Our target is putative 2'-deoxynucleoside 5'-phosphate N-hydrolase 1, and here is its sequence: MNLFFSASIRGGRDDVDLYADLINHLNRHGDVLTEHIGEQDVEAKEQAQGLTDADIYNQDVYWLREADAVIAEVTTPSLGVGYELGRAVAWDKPVLALYRPDADHELSAMVRGNPDVEVVEYETLDDARPTIDAFLSQHV

We start from this helical minibinder of 79 residues: GPLTPAEIRAILDELLADPTGPSVDGIRVVLLLAQALDPYDGPEARELRRRYAKALKERRFNAEKAPRLKRLVEERMRQ

The two are predicted to dock like this:
């Protein structure tokens, strides 16, 4: 099965290790199309490769279209993540949004209030793992 | 005329044969092929779409062939 992992890459890189650990857990279930999000220096690597904004957008949307499910880390606000969640819901993809309540910002009503997005609060990676497993077992 | 699924498969096979590493032209070929496949539906089209998604993730292309394949696809898709 194909999985799309969504998380902030511009607004909060402090969580890179957390994202990598979440992606490693997701890889137990299937192919994470967006595996590069867990890497350091994602933006620098894309710039060094000469990818335009259009290339990045088209690649991202294509992966989202082919995903069987979407798992998002939504603690750090990101316009890109919000966009991807909206497209995923419009395409009837199963969507899990993982949120840590100790954030400086309350989760947007556009995510929390969406009945087609499963929002789950967590504090540690260990908390998130069984939630991810249950979600994927139910929908994929 | 427009690229058929069989032609799209052949181009993707050639792009992915004997891969040498990442290639911007390789990524662009895959994205153009995905656009060319949009009018098609069914098992072959779905299989090719999953191959594109994996190819974009792995980013391992025949970098020597990628520029020629890009020009080929661009010429076939010109309006």

The site spans helix and neighbouring loops. The target offers two aromatic rings, Y62 and W63, a hydrophobic L51, several acids including E35, D55 and E66, and a basic R65. The binder meets them mainly with its second and third helices.

All the structures and binding effects here are computed predictions, and none is a laboratory measurement. Every swap is in the binder, and each mutant is built on, and compared with, the best design so far, which I call the template.

We begin with L to V at position 31 and L to F at position 48. This mutant is predicted to associate less readily than the template. The binder's L31, on helix 2, rests against the target's N58 and Q59, while L48 has no stable contact. Valine may be too short, but the mutant cannot be placed reliably, and either swap could be responsible.

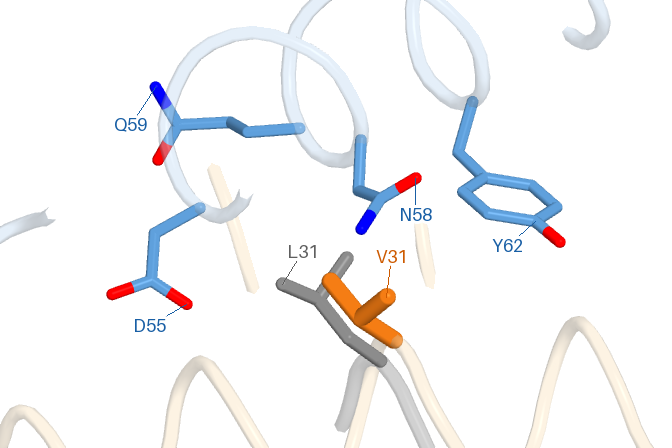
L to V at position 31 near target D55, N58, Q59 and Y62, with the old side chain gray, the new one orange and target residues blue. Dashes in these pictures mark polar contacts in a single prediction; the text follows the consensus of the predictions, so the two can differ.

Next come R to L at position 28 and L to I at position 72. The predicted outcome is a gain in binding. The binder's R28 forms a salt bridge with the target's D55, which leucine only grazes, and position 72, on helix 4, has no lasting contact either way. The binder's L31 picks up target D55 and Y62, while its R49 and L56 each lose a contact with that tyrosine. Perhaps helix 2 settles differently, repaying the lost bridge. Both swaps enter the template.

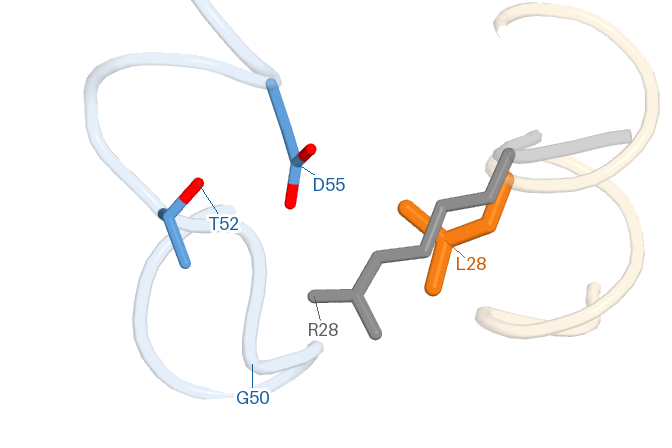
R to L at position 28, with target G50, T52 and D55.

If we make V to A at position 24 and I to R at position 27, binding is likely to be far poorer. The binder's V24 lies against target Q49, and its I27 brushes target Q49, L51 and Q59. No dependable pose emerges, possibly because this hydrophobic patch loses bulk at one position and takes on charge at the other.

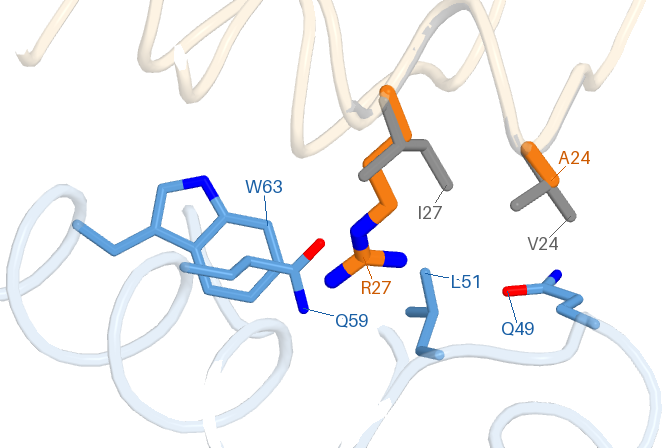
V to A at position 24 and I to R at position 27, overlaid on the template's pose near target Q49, L51 and Q59.

Given L to T at position 28 and D to E at position 38, the binder will likely bind much worse. Its L28 only skims target D55, but its D38 pairs with target R65. Glutamate keeps the charge and adds a carbon, so that bridge may depend on length, though threonine could also weaken helix 2.

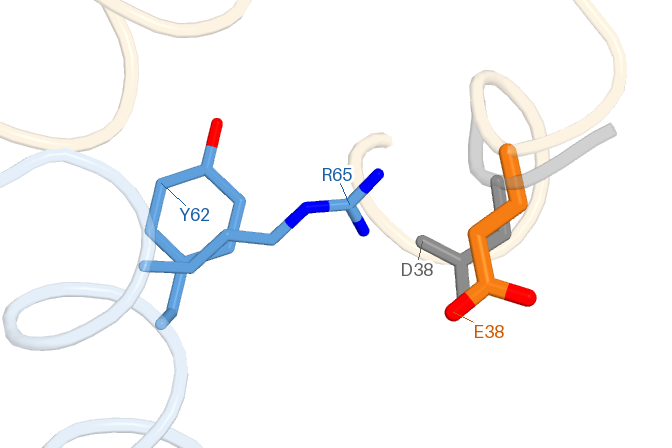
D to E at position 38, with target Y62 and R65.

With I to H at position 27 and L to S at position 56, the mutant is expected to associate far less readily. The binder's I27 makes only light contacts, whereas its L56, on helix 3, leans on target W63. A small polar serine probably cannot cover that ring as leucine does.

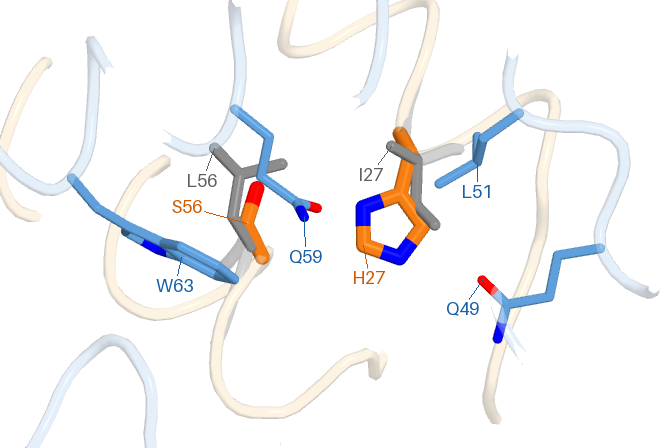
I to H at position 27 and L to S at position 56, overlaid near target Q49, L51, Q59 and W63.

For I to G at position 27 and L to F at position 28, the computed outcome is a large loss of binding. Both original residues touch the target only lightly, so lost contacts explain little. Glycine may loosen helix 2, and phenylalanine may crowd target D55.

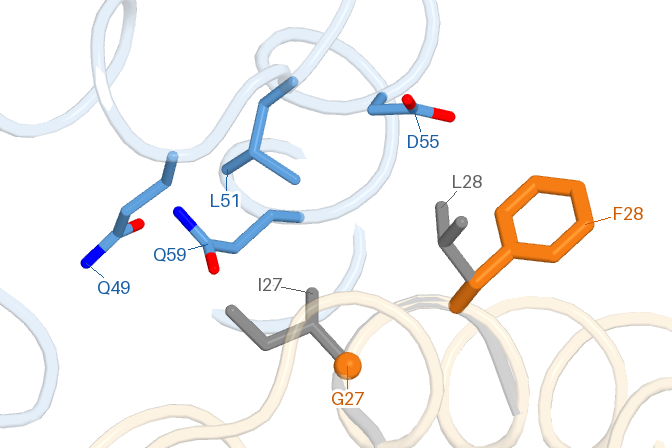
I to G at position 27 and L to F at position 28, overlaid near target Q49, L51, D55 and Q59.

If we swap D to G at position 38 and L to V at position 56, binding is likely to be much weaker. Glycine cannot keep the salt bridge to target R65, and valine has less reach toward target W63. Both also suit helices poorly, which may add to the cost.

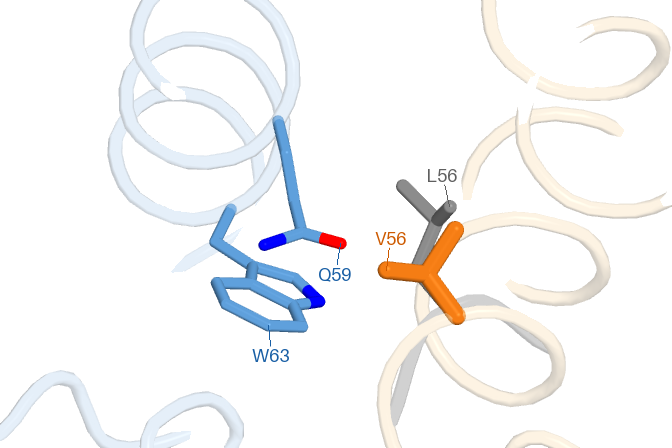
L to V at position 56, overlaid near target Q59 and W63.

Give the binder I to T at position 27 and A to E at position 53, and it will likely bind far worse. Its I27 is peripheral, but its A53 makes a backbone hydrogen bond with target W63 and sits against target E66. Glutamate there would plausibly bring both crowding and charge repulsion.

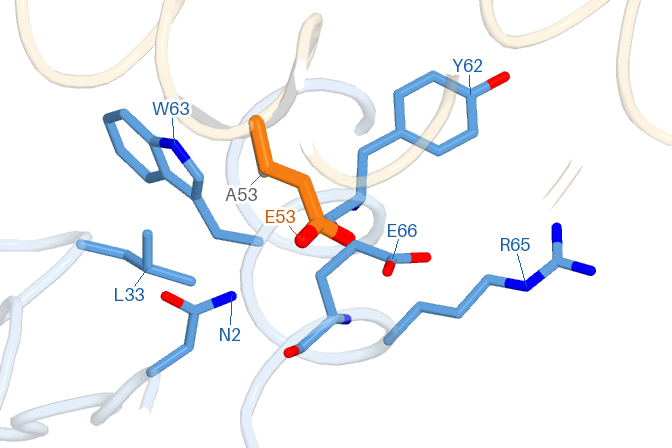
A to E at position 53, overlaid near target Y62, W63, R65 and E66.

Now take A to L at position 34 and Q to L at position 35. This mutant is modelled as associating much less readily. The binder's A34 nestles against target Y62, which its Q35 just brushes. Leucine often suits an aromatic neighbour, but here there may be room for little more than a methyl group.

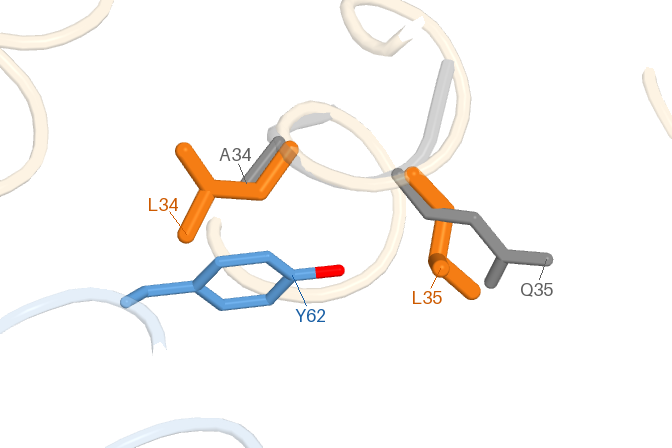
A to L at position 34 and Q to L at position 35, overlaid beside target Y62.

The predicted outcome of D to E at position 38 with R to H at position 50 is a steep loss of binding. The binder's R50 has only glancing contact with target N2 and E66. Lengthening the acid that bridges to target R65 is again a suspect, although we have not seen that swap alone.

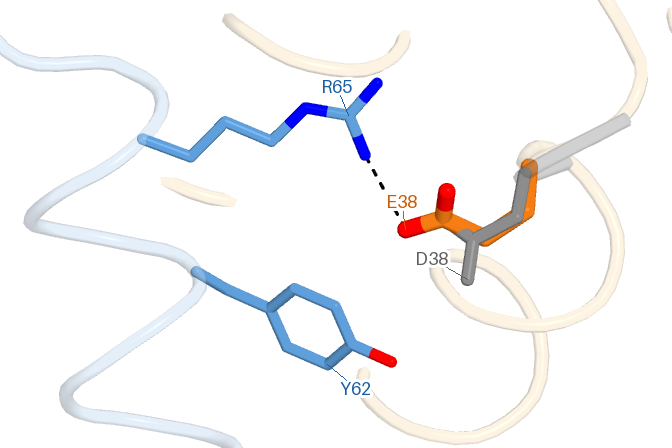
D to E at position 38, beside target Y62 and R65.

If the swaps are L to F at position 31 and A to S at position 53, binding is likely to be far poorer. The binder's L31 fits among target D55, Q59 and Y62, and its A53 lies close to target W63 and E66. A rigid ring may not fit the first space, or a hydroxyl the second.

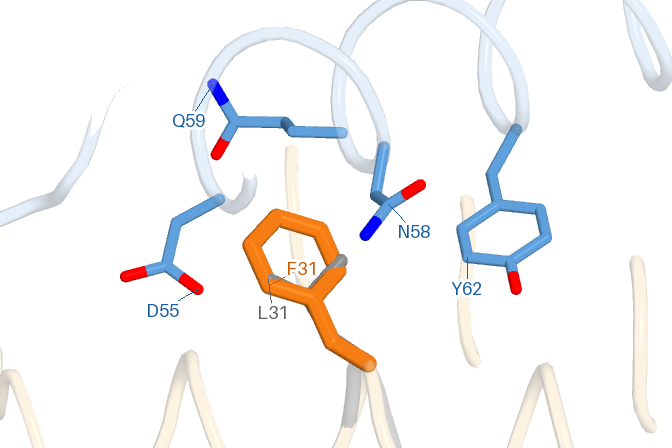
L to F at position 31, overlaid near target D55, N58, Q59 and Y62.

A binder given R to N at position 49 and L to P at position 56 will likely bind much worse. Its R49 runs along target R65 and E66, a reach that asparagine lacks. Proline removes the leucine covering target W63 and may distort helix 3 at this point.

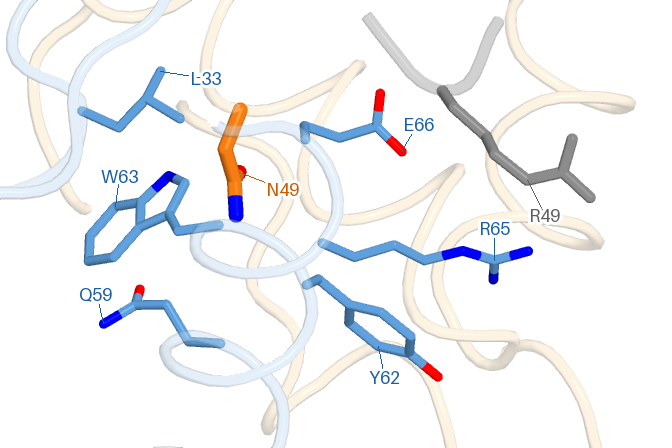
R to N at position 49, overlaid near target Y62, R65 and E66.

The mutant with R to K at position 50 and A to W at position 53 is predicted to associate far less readily. Lysine preserves the charge at a lightly engaged position. I therefore suspect the tryptophan, which needs far more space than alanine beside target W63 and E66.

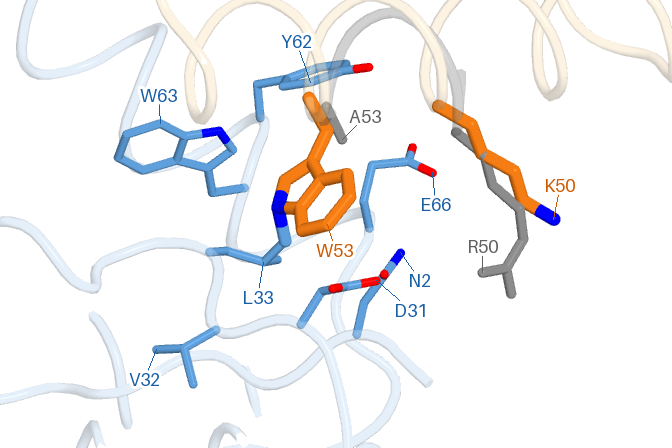
R to K at position 50 and A to W at position 53, with target N2, L33, W63 and E66.

With R to E at position 49 and K to I at position 57, the expected outcome is a large loss of binding. The binder's K57 forms salt bridges with target D31 and E35, which isoleucine cannot do. Glutamate at 49 might suit target R65, but it would also face the acidic E66.

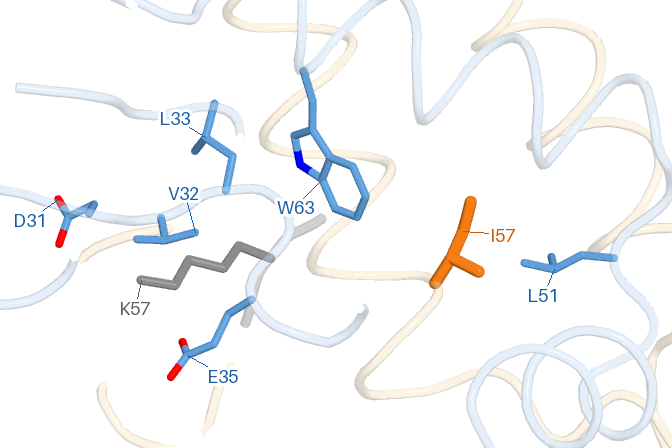
K to I at position 57, overlaid near target D31, V32, L33 and E35.

If we make Y to Q at position 52 and K to Y at position 57, binding is likely to be much poorer. The binder's Y52 rests on target Y62, and its K57 engages the target's acidic loop. A ring contact and a positive charge go together, and without a reliable pose their effects are hard to separate.

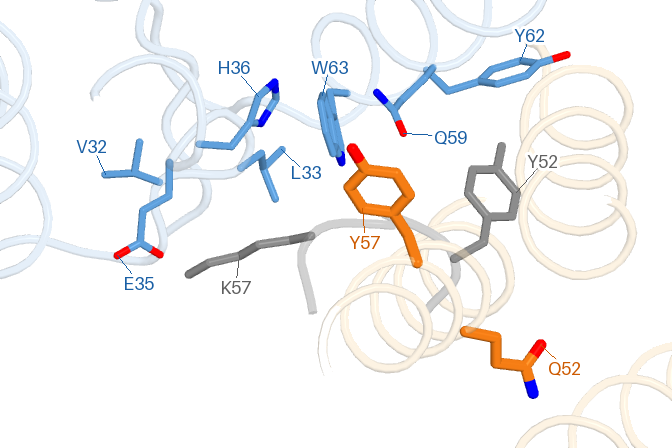
Y to Q at position 52 and K to Y at position 57, overlaid near target L33, E35, Y62 and W63.

Given A to L at position 34 and Q to E at position 35, the binder will likely bind far worse. Both positions face target Y62, the alanine more closely. Leucine at 34 has now fared badly with two different neighbours, which suggests crowding, though losing the glutamine is also common to both mutants.

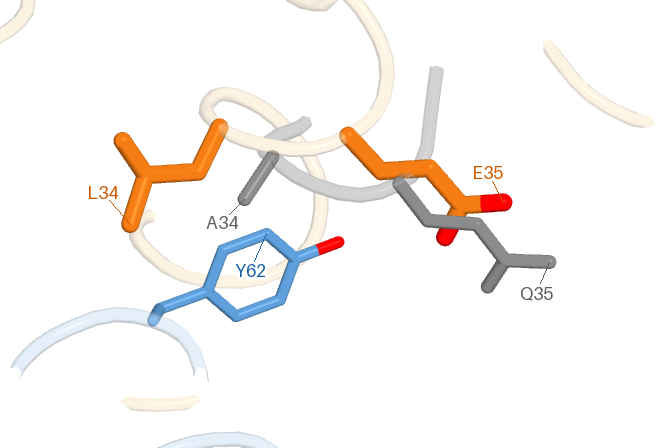
A to L at position 34 and Q to E at position 35, with target Y62.

Now take Y to P at position 52 and P to A at position 67. This mutant is predicted to associate far more readily than the template. Proline only grazes target Y62, where tyrosine sits firmly, and position 67 has no steady contact before or after, so the local contacts do not explain it. Elsewhere, the binder's V30 gains target Y62, its V24 trades target Q49 for E46 and L51, and its A53 leaves target E66. Removing the bulky ring may let the helices reseat, or alanine may steady helix 4. Both swaps join the template.

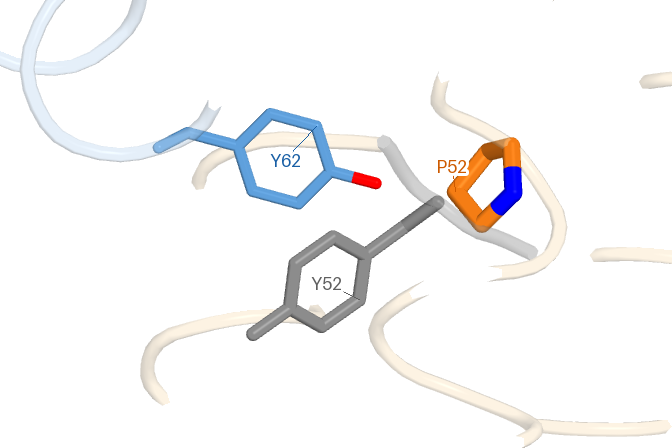
Y to P at position 52, with target Y62.

The computed outcome of P to D at position 52 with K to Q at position 57 is a large loss of binding. Aspartate puts a charge where proline skims target Y62, and glutamine cannot keep lysine's salt bridge to target E35. Either could be costly.

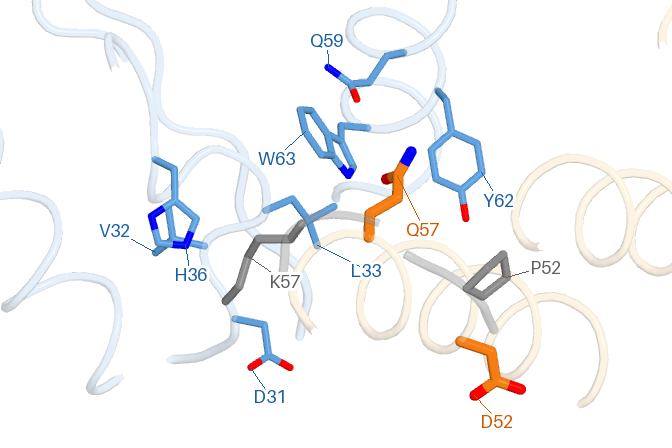
P to D at position 52 and K to Q at position 57, overlaid near target D31, L33, Y62 and W63.

If we swap V to L at position 24 and K to P at position 57, binding is likely to be far poorer. Leucine keeps target L51 but loses E46. Proline touches target L33 and W63 but gives up the bridge to E35. The binder's R59 also loses its links to target E46 and Q59, so the disturbance seems to spread into the loop after helix 3.

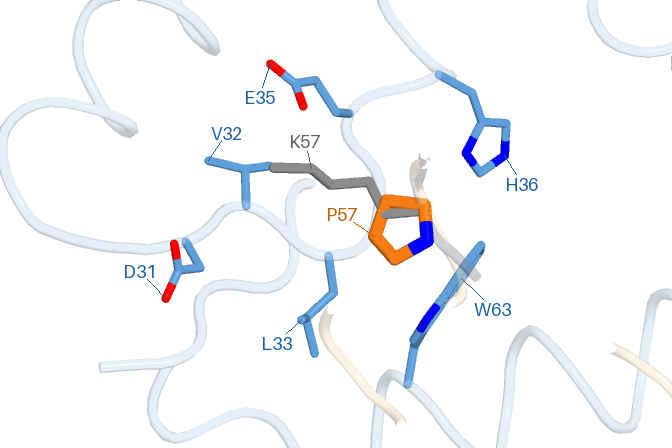
K to P at position 57, with target L33, E35 and W63.

The best design therefore carries R to L at position 28, Y to P at position 52, P to A at position 67 and L to I at position 72. Its interface is modelled with confidence, and it is predicted to bind far better than the start.

Here is its sequence: GPLTPAEIRAILDELLADPTGPSVDGILVVLLLAQALDPYDGPEARELRRRPAKALKERRFNAEKAARLKRIVEERMRQ

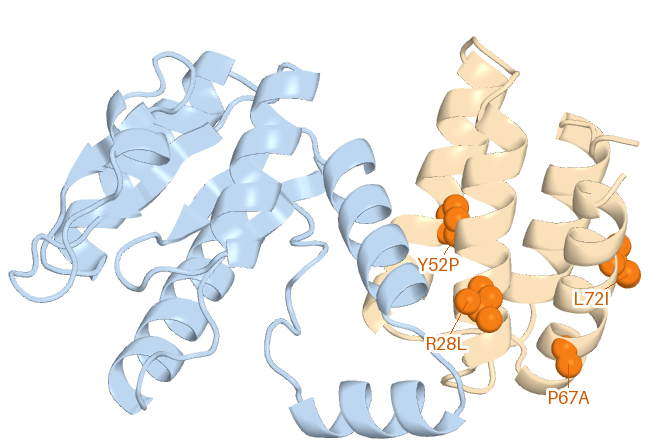
The whole final complex, with the target pale blue, the binder pale orange and side chains that differ from the start as orange spheres.

So what does this target want? The swaps come in pairs, so lessons about single positions are inferences. The predictions favor compact hydrophobic cover for the target's Y62 and W63: leucines at binder positions 31 and 56, valine at 30, and small alanines at 34 and 53. Nearby, they favor a binder with valine at 24, isoleucine at 27, leucine at 28 and proline at 52.

Around that core, they favor complementary charges. A short acid at binder position 38 meets target R65, while the binder's R50, K54, K57 and R59 meet the target's E66 and D68, D31, E35 and E46, respectively. They argue against adding bulk at 34 or 53, resizing the leucines at 31 and 56, lengthening or removing the acid at 38, and giving up the positive charge at 57.